Mutating a nanobody against a bacterial DUF3052 family protein

The target is a bacterial DUF3052 family protein: MAAAGYSLTPLAKKLGLKPGFLVKFINPPDYYWTLFTNIPDDLISENDTSVKKNFIHCFFTAAKDLFENLPHIRQELLEDGMIWVSWYKSSSGIKTDITEDVVRDFALKIGLVDIKVCAIDEKWSGLKLVIPVKDRLKKL

The starting nanobody, numbered sequentially rather than by an antibody scheme: EVQLVESGGGLVQAGGSLGLSCSASGLNFILYRMGWYRQAPGKQREFVARISNGGRTTYADTVKGRFTISRDNAKNTVYLQMNSLKPEDTAVYYCSSDLMGLFEYWGQGTLVTVSS

This is the structural model for those sequences.
Amino acid sequence: MAAAGYSLTPLAKKLGLKPGFLVKFINPPDYYWTLFTNIPDDLISENDTSVKKNFIHCFFTAAKDLFENLPHIRQELLEDGMIWVSWYKSSSGIKTDITEDVVRDFALKIGLVDIKVCAIDEKWSGLKLVIPVKDRLKKL
Amino acid sequence: EVQLVESGGGLVQAGGSLGLSCSASGLNFILYRMGWYRQAPGKQREFVARISNGGRTTYADTVKGRFTISRDNAKNTVYLQMNSLKPEDTAVYYCSSDLMGLFEYWGQGTLVTVSS
């Protein structure tokens, strides 16, 4: 099992981080930055809710918090930006009422579509969400 | 337990050169933006040079063309090569680090004295 089916892609590339991105991280685990072997140049942490971001990674342990907060997080997203939502894997042994389907189904209700799922680490899964191209505002 | 330790300061004649280094420990160095600041007696600390995690450099106007910042990620070390030194370059030089404006760390400083 160790020799087949595993990814060699660095986490920053899996997540789609790019140079110069405005980024926001919501409730990441304390060790989050130890998961990276490299990051793109010139990432800019932006916490002002009135400024749109290219990339937001948010971590949830309870579905109630996901439902209350994801709509607001969506409003902070650039039209071509991405949101990664992370929850505890069932294999982690940590209790949660969040599953991939819970995240996907709620995201669809608020105008986000899922692009891919991946492991963040041994405990956390992530689902990449974007605003559908057809729903994006016209450029002027 | 992050530590930034500067070395290489000293006394040098105007027009001379001096190389500073800063050794970092307790952080994932390759992710960090590194920089040099300086503080002359009676003045506020001012920016000198910065090098991004990808190696892009930025300099204060007062040192452009004379100072060069570089990094060696294998040694967890950032360098400041100072050429054509002037008496107004006399200051305590501080190494700095941050990750996207977060987790800011500072060294203890090393004194550079430029005599006329």

All structures and binding outcomes here are computed predictions, with no measurements behind them.

What does N53Q do in the nanobody's CDR2? Prediction: the mutant scores below the starting design, which remains the parent. N53 hydrogen bonds to the backbone of target I39, whereas Q53 only grazes target I39 and D41. The extra methylene probably carries the amide past its partner in this version of the loop.

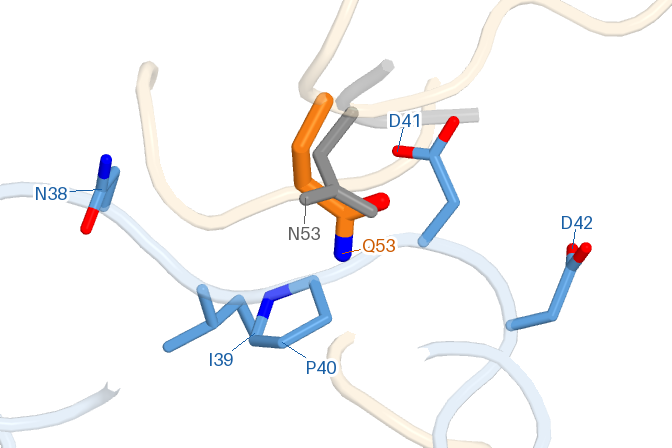
N53Q beside target I39 and D41, with the old side chain gray, the new one orange and target residues blue. Each close-up shows one of several predicted models, with close polar atoms joined by dashes; the description keeps to bonds found in a majority of the models.

How does G54V/R56N, also in CDR2, compare? Prediction: it is a poorer predicted binder than the parent, and it cannot be placed reliably on the target. The parent's G54 backbone hydrogen bonds to target D41, and R56 forms salt bridges with target D41 and D42. Asparagine gives up that positive charge, while branched valine may strain the turn.

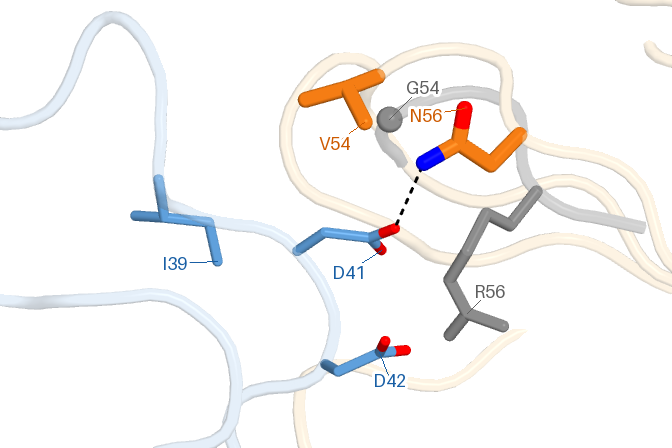
G54V/R56N near target D41 and D42.

What happens with S52F/N53Q/G54S in CDR2 plus L102M in CDR3? Prediction: this mutant comes out ahead and becomes the parent. F52 trades serine's hydrogen bond to target D41 for packing against it. Q53 bonds to D41 through its own backbone, replacing the bond to target I39, and S54 keeps glycine's backbone bond to D41 while adding one from its hydroxyl. M102 stays against target S45 and also reaches W33.

Elsewhere, binder L99 and M100 pick up target I39 and I44 respectively, while binder N28 loses its bond to the target F36 backbone. No single mutation can take the credit, but since N53Q scores lower alone, the surrounding changes evidently matter.

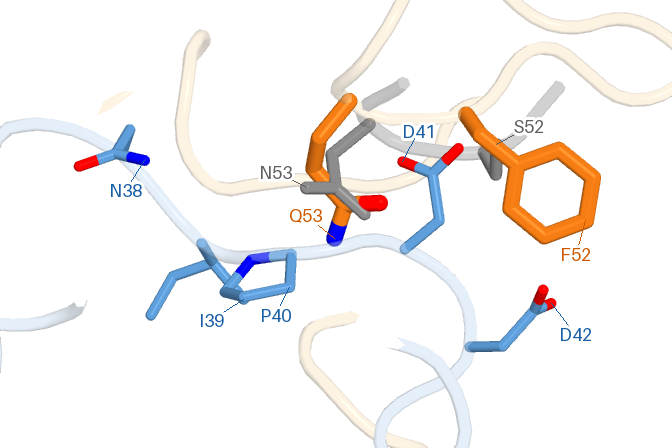
S52F and N53Q beside target I39, P40 and D41.

What about I30N in CDR1 with L99M in CDR3? Prediction: binding is expected to be stronger, and both mutations are carried forward. Where I30 simply rests against target T37, N30 hydrogen bonds to its backbone. M99 covers target W33 and I39 just as leucine does. Binder N28 regains its bond to target F36, though M102 slips off W33. Pairing with the target's backbone may explain the gain, but neither mutation is tested alone.

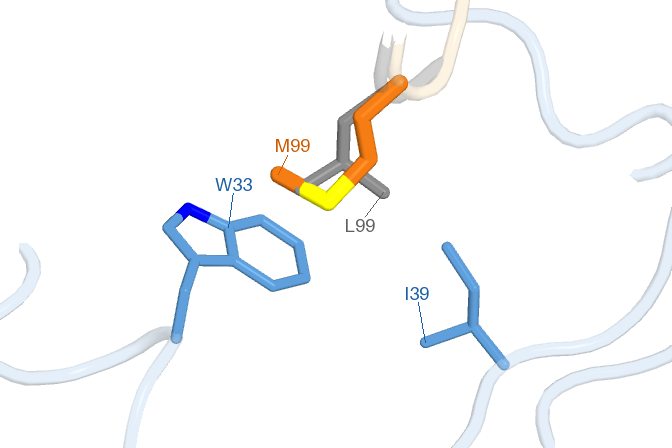
L99M next to target W33 and I39.

How does N30D/L31Y/F52L/R56M fare across CDR1 and CDR2? Prediction: it falls far behind the parent, with no dependable binding pose. The parent's L31 nestles among target W33, F36, N38 and I39, where tyrosine may be too large. Leucine replaces the ring lying against target D41, D30 lacks asparagine's hydrogen bond donor, and M56 cannot form salt bridges. The added net negative charge probably suits this acidic site poorly.

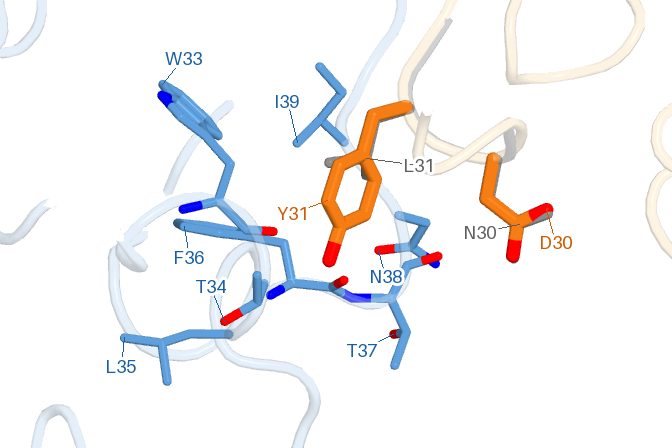
N30D and L31Y near target W33, F36 and T37, with the mutant overlaid on the parent's pose.

And L31F/S54T, in the same loops? Prediction: the mutant scores far below the parent, and its position on the target is uncertain. Both swaps preserve chemical character but add bulk. Phenylalanine may crowd leucine's place by target F36 and I39, and threonine's methyl may disturb serine's bonds to target D41.

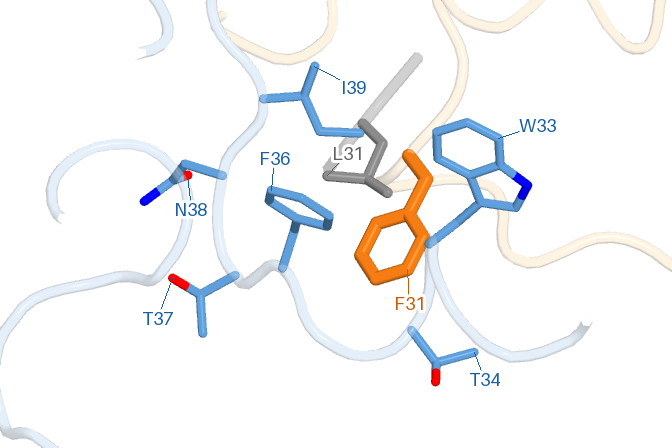
L31F among target W33, F36, N38 and I39.

What comes of N30S/Q53N/M100A/M102L, spanning all three CDRs? Prediction: binding is modelled as much weaker, without a trustworthy pose. The parent's M100 lies against target F25, W33 and L43 and makes a backbone hydrogen bond with S45. Alanine could keep that bond but hardly fill the hydrophobic space. The other swaps shorten side chains that meet target T37, I39 and S45, so the loss may be shared.

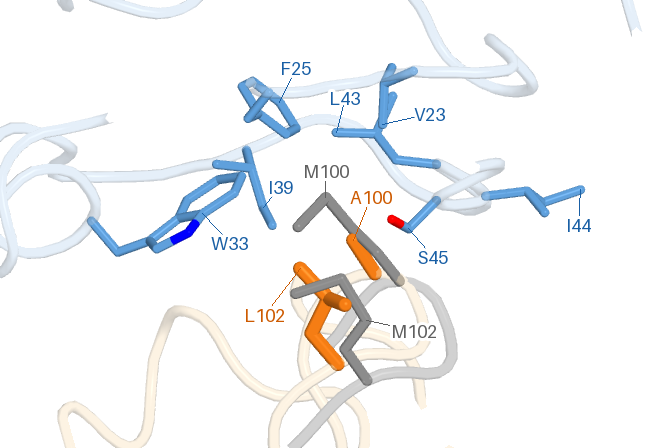
M100A and M102L facing target F25, W33, L43 and S45.

Where does N28Y/N30L/L31N in CDR1 with S54G in CDR2 land? Prediction: far behind the parent, with no clear docking position. The mutations remove the amides that bond to the backbone of target F36 and T37, put a polar group in leucine's largely hydrophobic seat, and delete the hydroxyl that meets target D41. CDR1's polar and nonpolar positions are effectively reversed, a likely mismatch.

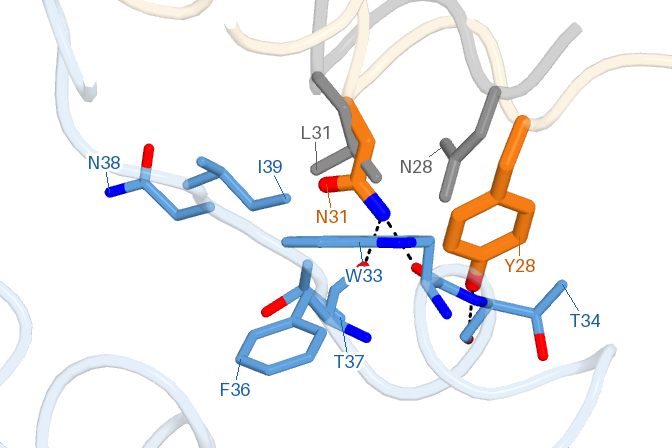
N28Y and L31N near target W33, F36 and I39.

What is the effect of D98N in CDR3? Prediction: the mutant is a better predicted binder and takes over as parent. Neither residue at 98 makes a lasting contact with the target, so direct contacts do not explain this. Nearby, however, binder M100 gains target I39, and M102 gains target F25 and W33. Removing the charge may let CDR3 settle closer, or ease repulsion from the acidic site.

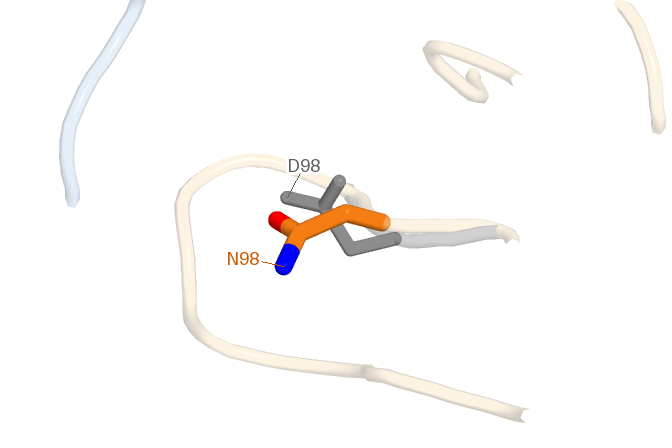
D98N, with no target residue close enough to be drawn.

How does N28G/L31V/Q53S/F103N, touching every CDR, turn out? Prediction: it scores far below the new parent and has no reliable pose. Every side chain shrinks. Glycine lacks the amide with which N28 now bonds to the backbone of target W33 and F36. Valine and serine have less reach toward target I39, and N103 gives up the ring that meets target W33.

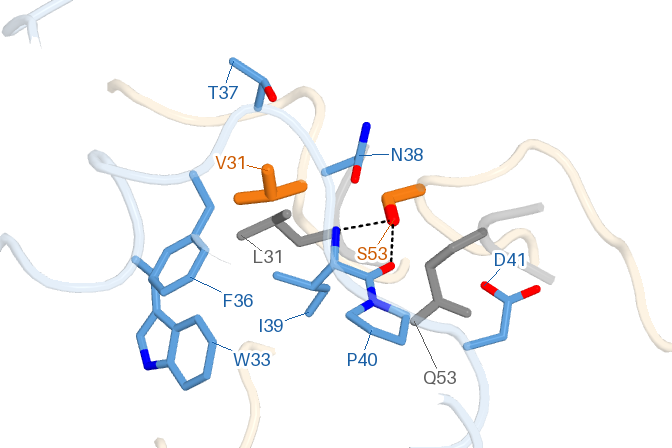
L31V and Q53S near target W33, I39 and D41.

What about F52Y/S54G/R56D in CDR2 with F103Y in CDR3? Prediction: a much poorer predicted binder, whose placement is unresolved. The tyrosines add hydroxyls to rings that sit against target D41 and W33, and G54 loses serine's side-chain bond. R56D is the likeliest culprit, since it turns the salt-bridge partner of target D41 and D42 into another acid.

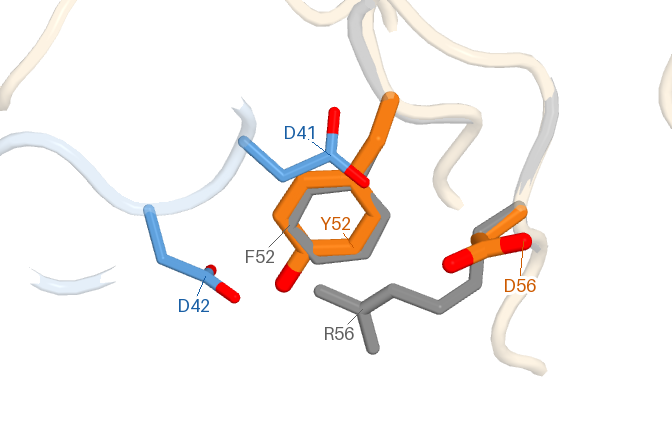
F52Y and R56D by target D41 and D42, with the mutant laid onto the parent's pose.

What does L31Q in CDR1 do alongside M102V in CDR3? Prediction: the mutant comes out far behind, and no convincing pose emerges. Glutamine brings a polar tip into leucine's spot by target W33, F36 and I39. Valine is probably too short to span target F25, W33 and S45 as methionine does.

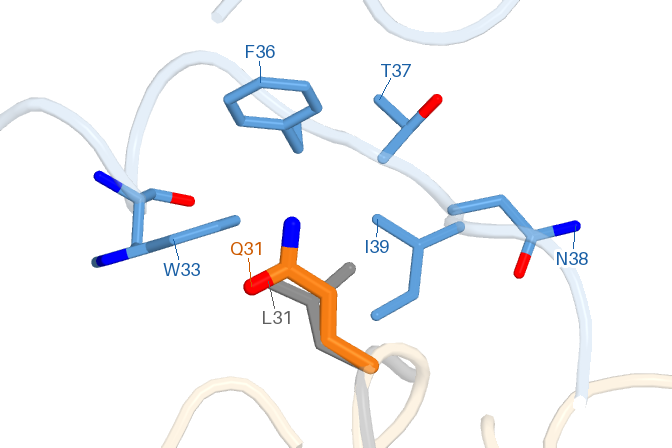
L31Q near target W33, F36 and I39, superimposed on the parent's pose.

What if L31Q is paired with Q53L in CDR2? Prediction: predicted binding is again much weaker, with the pose in doubt. The parent's Q53 leans on target I39 and bonds to D41 through its backbone, both of which leucine could in principle do. That casts suspicion on the shared L31Q, without isolating it.

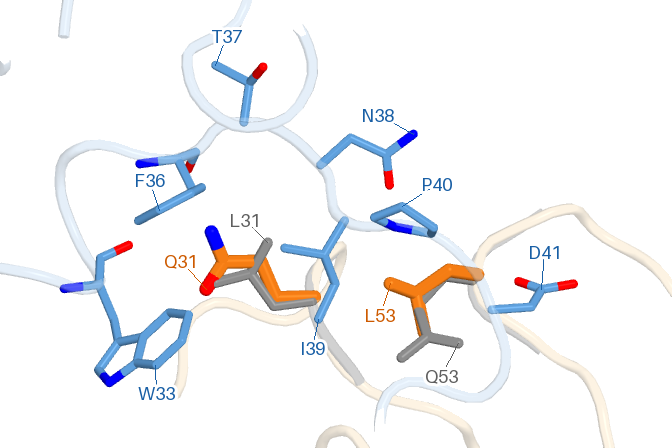
L31Q/Q53L near target F36, I39 and D41, shown in the parent's pose.

How does N28F/L31R/F52G/R56Y compare in CDR1 and CDR2? Prediction: it scores far below the parent and cannot be docked with confidence. Gone are the amide that bonds to the target's backbone, the ring against target D41 and the arginine paired with D41 and D42. The new arginine at 31 would bring charge to a mostly hydrophobic spot, probably a poor exchange.

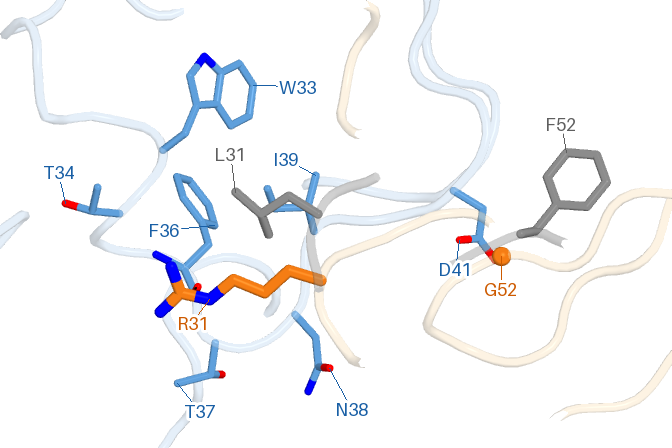
L31R and F52G near target W33, I39 and D41.

What happens when Q53N/M102L restores the starting residues at those positions? Prediction: the mutant falls far behind the parent. N53 recovers its hydrogen bond to the target I39 backbone but loses Q53's packing there and its backbone bond to D41. L102 touches only target S45, letting go of F25 and W33. At least one of the longer side chains seems important in this background.

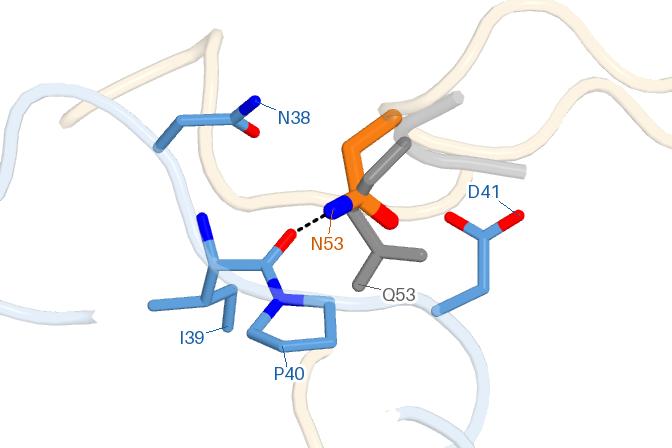
Q53N beside target I39, P40 and D41.

What does N30Y do by itself in CDR1? Prediction: it is a poorer predicted binder than the parent. Y30 lies against target T37 and bonds to the backbone of F36 instead of T37. Its neighbors pay for this: binder N28 loses its bonds to target W33 and F36, and L31 loses contact with F36. The large ring appears to displace the loop.

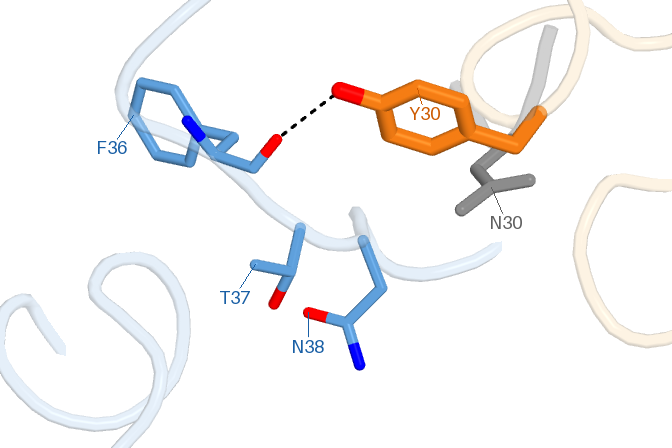
N30Y next to target F36, T37 and N38.

Where does L31H/S54D, in CDR1 and CDR2, fall? Prediction: far below the parent, with no credible pose. Histidine puts a polar ring in leucine's place near target F36 and I39. Aspartate replaces the hydroxyl that bonds to target D41 with a negative charge likely to repel it.

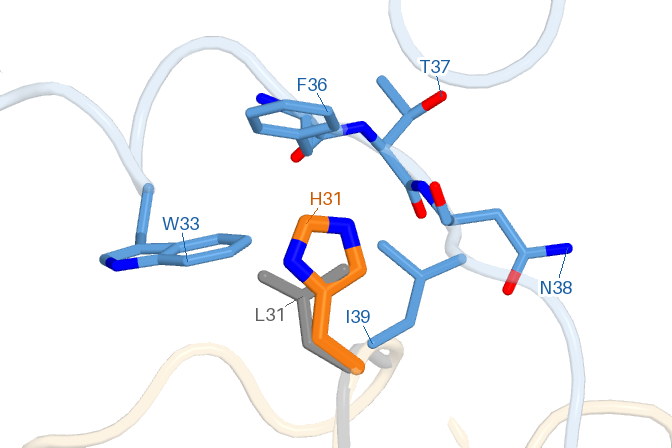
L31H near target W33, F36 and I39, overlaid on the parent's pose.

What comes of N30L in CDR1 with F103V in CDR3? Prediction: modelled binding is much weaker. L30 merely brushes target T37 instead of bonding to its backbone, and V103 falls away from target W33. Binder N28 also loses its bonds to the target backbone, and M100 loses target I39. New contacts, from binder R33 to the target L43 backbone and from M100 to target S45, apparently do not compensate.

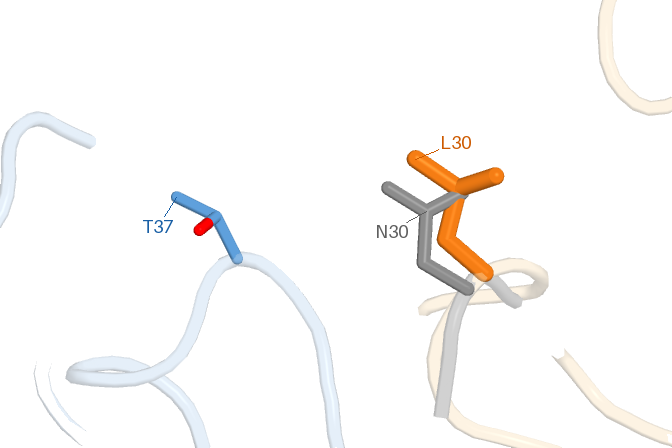
N30L beside target T37.

The best design overall is the D98N mutant, which carries I30N/S52F/N53Q/G54S/D98N/L99M/L102M relative to the start. It scores far above the starting nanobody, and its interface is predicted with confidence: EVQLVESGGGLVQAGGSLGLSCSASGLNFNLYRMGWYRQAPGKQREFVARIFQSGRTTYADTVKGRFTISRDNAKNTVYLQMNSLKPEDTAVYYCSSNMMGMFEYWGQGTLVTVSS

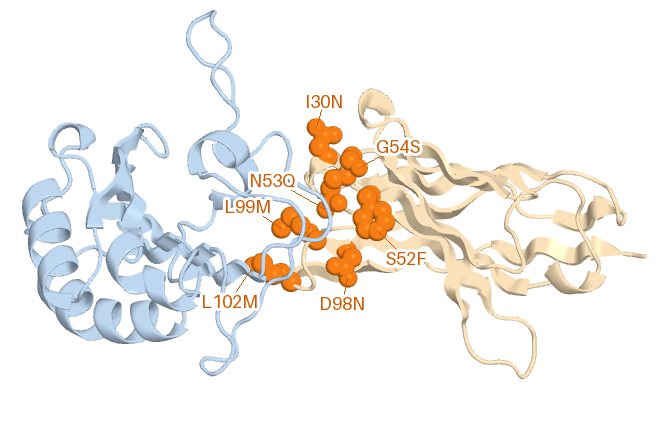
The final complex, with the target pale blue, the binder pale orange and side chains that differ from the start as orange spheres.

So what does this target want? Along the backbone of target W33, F36 and T37, the predictions favor small amides that can hydrogen bond, binder N28 and N30. Beside them they favor L31, a medium-sized hydrophobic side chain. Every mutant replacing it scores far lower, although each carries other changes too.

At target D41 and D42, they favor the positive charge of binder R56 and the small hydroxyl of S54, supported by F52 and Q53 as part of the same loop arrangement. Over the hydrophobic surface of target F25, W33, I39 and L43, they favor flexible methionines at binder 99, 100 and 102, the ring of F103, and neutral asparagine rather than aspartate at 98.

The changes to avoid, judging mostly from combined mutations, are acids or lost positive charge near the target's aspartates, bulky residues at binder 28 and 30, a different size or polarity at 31, and shorter side chains at 100, 102 and 103.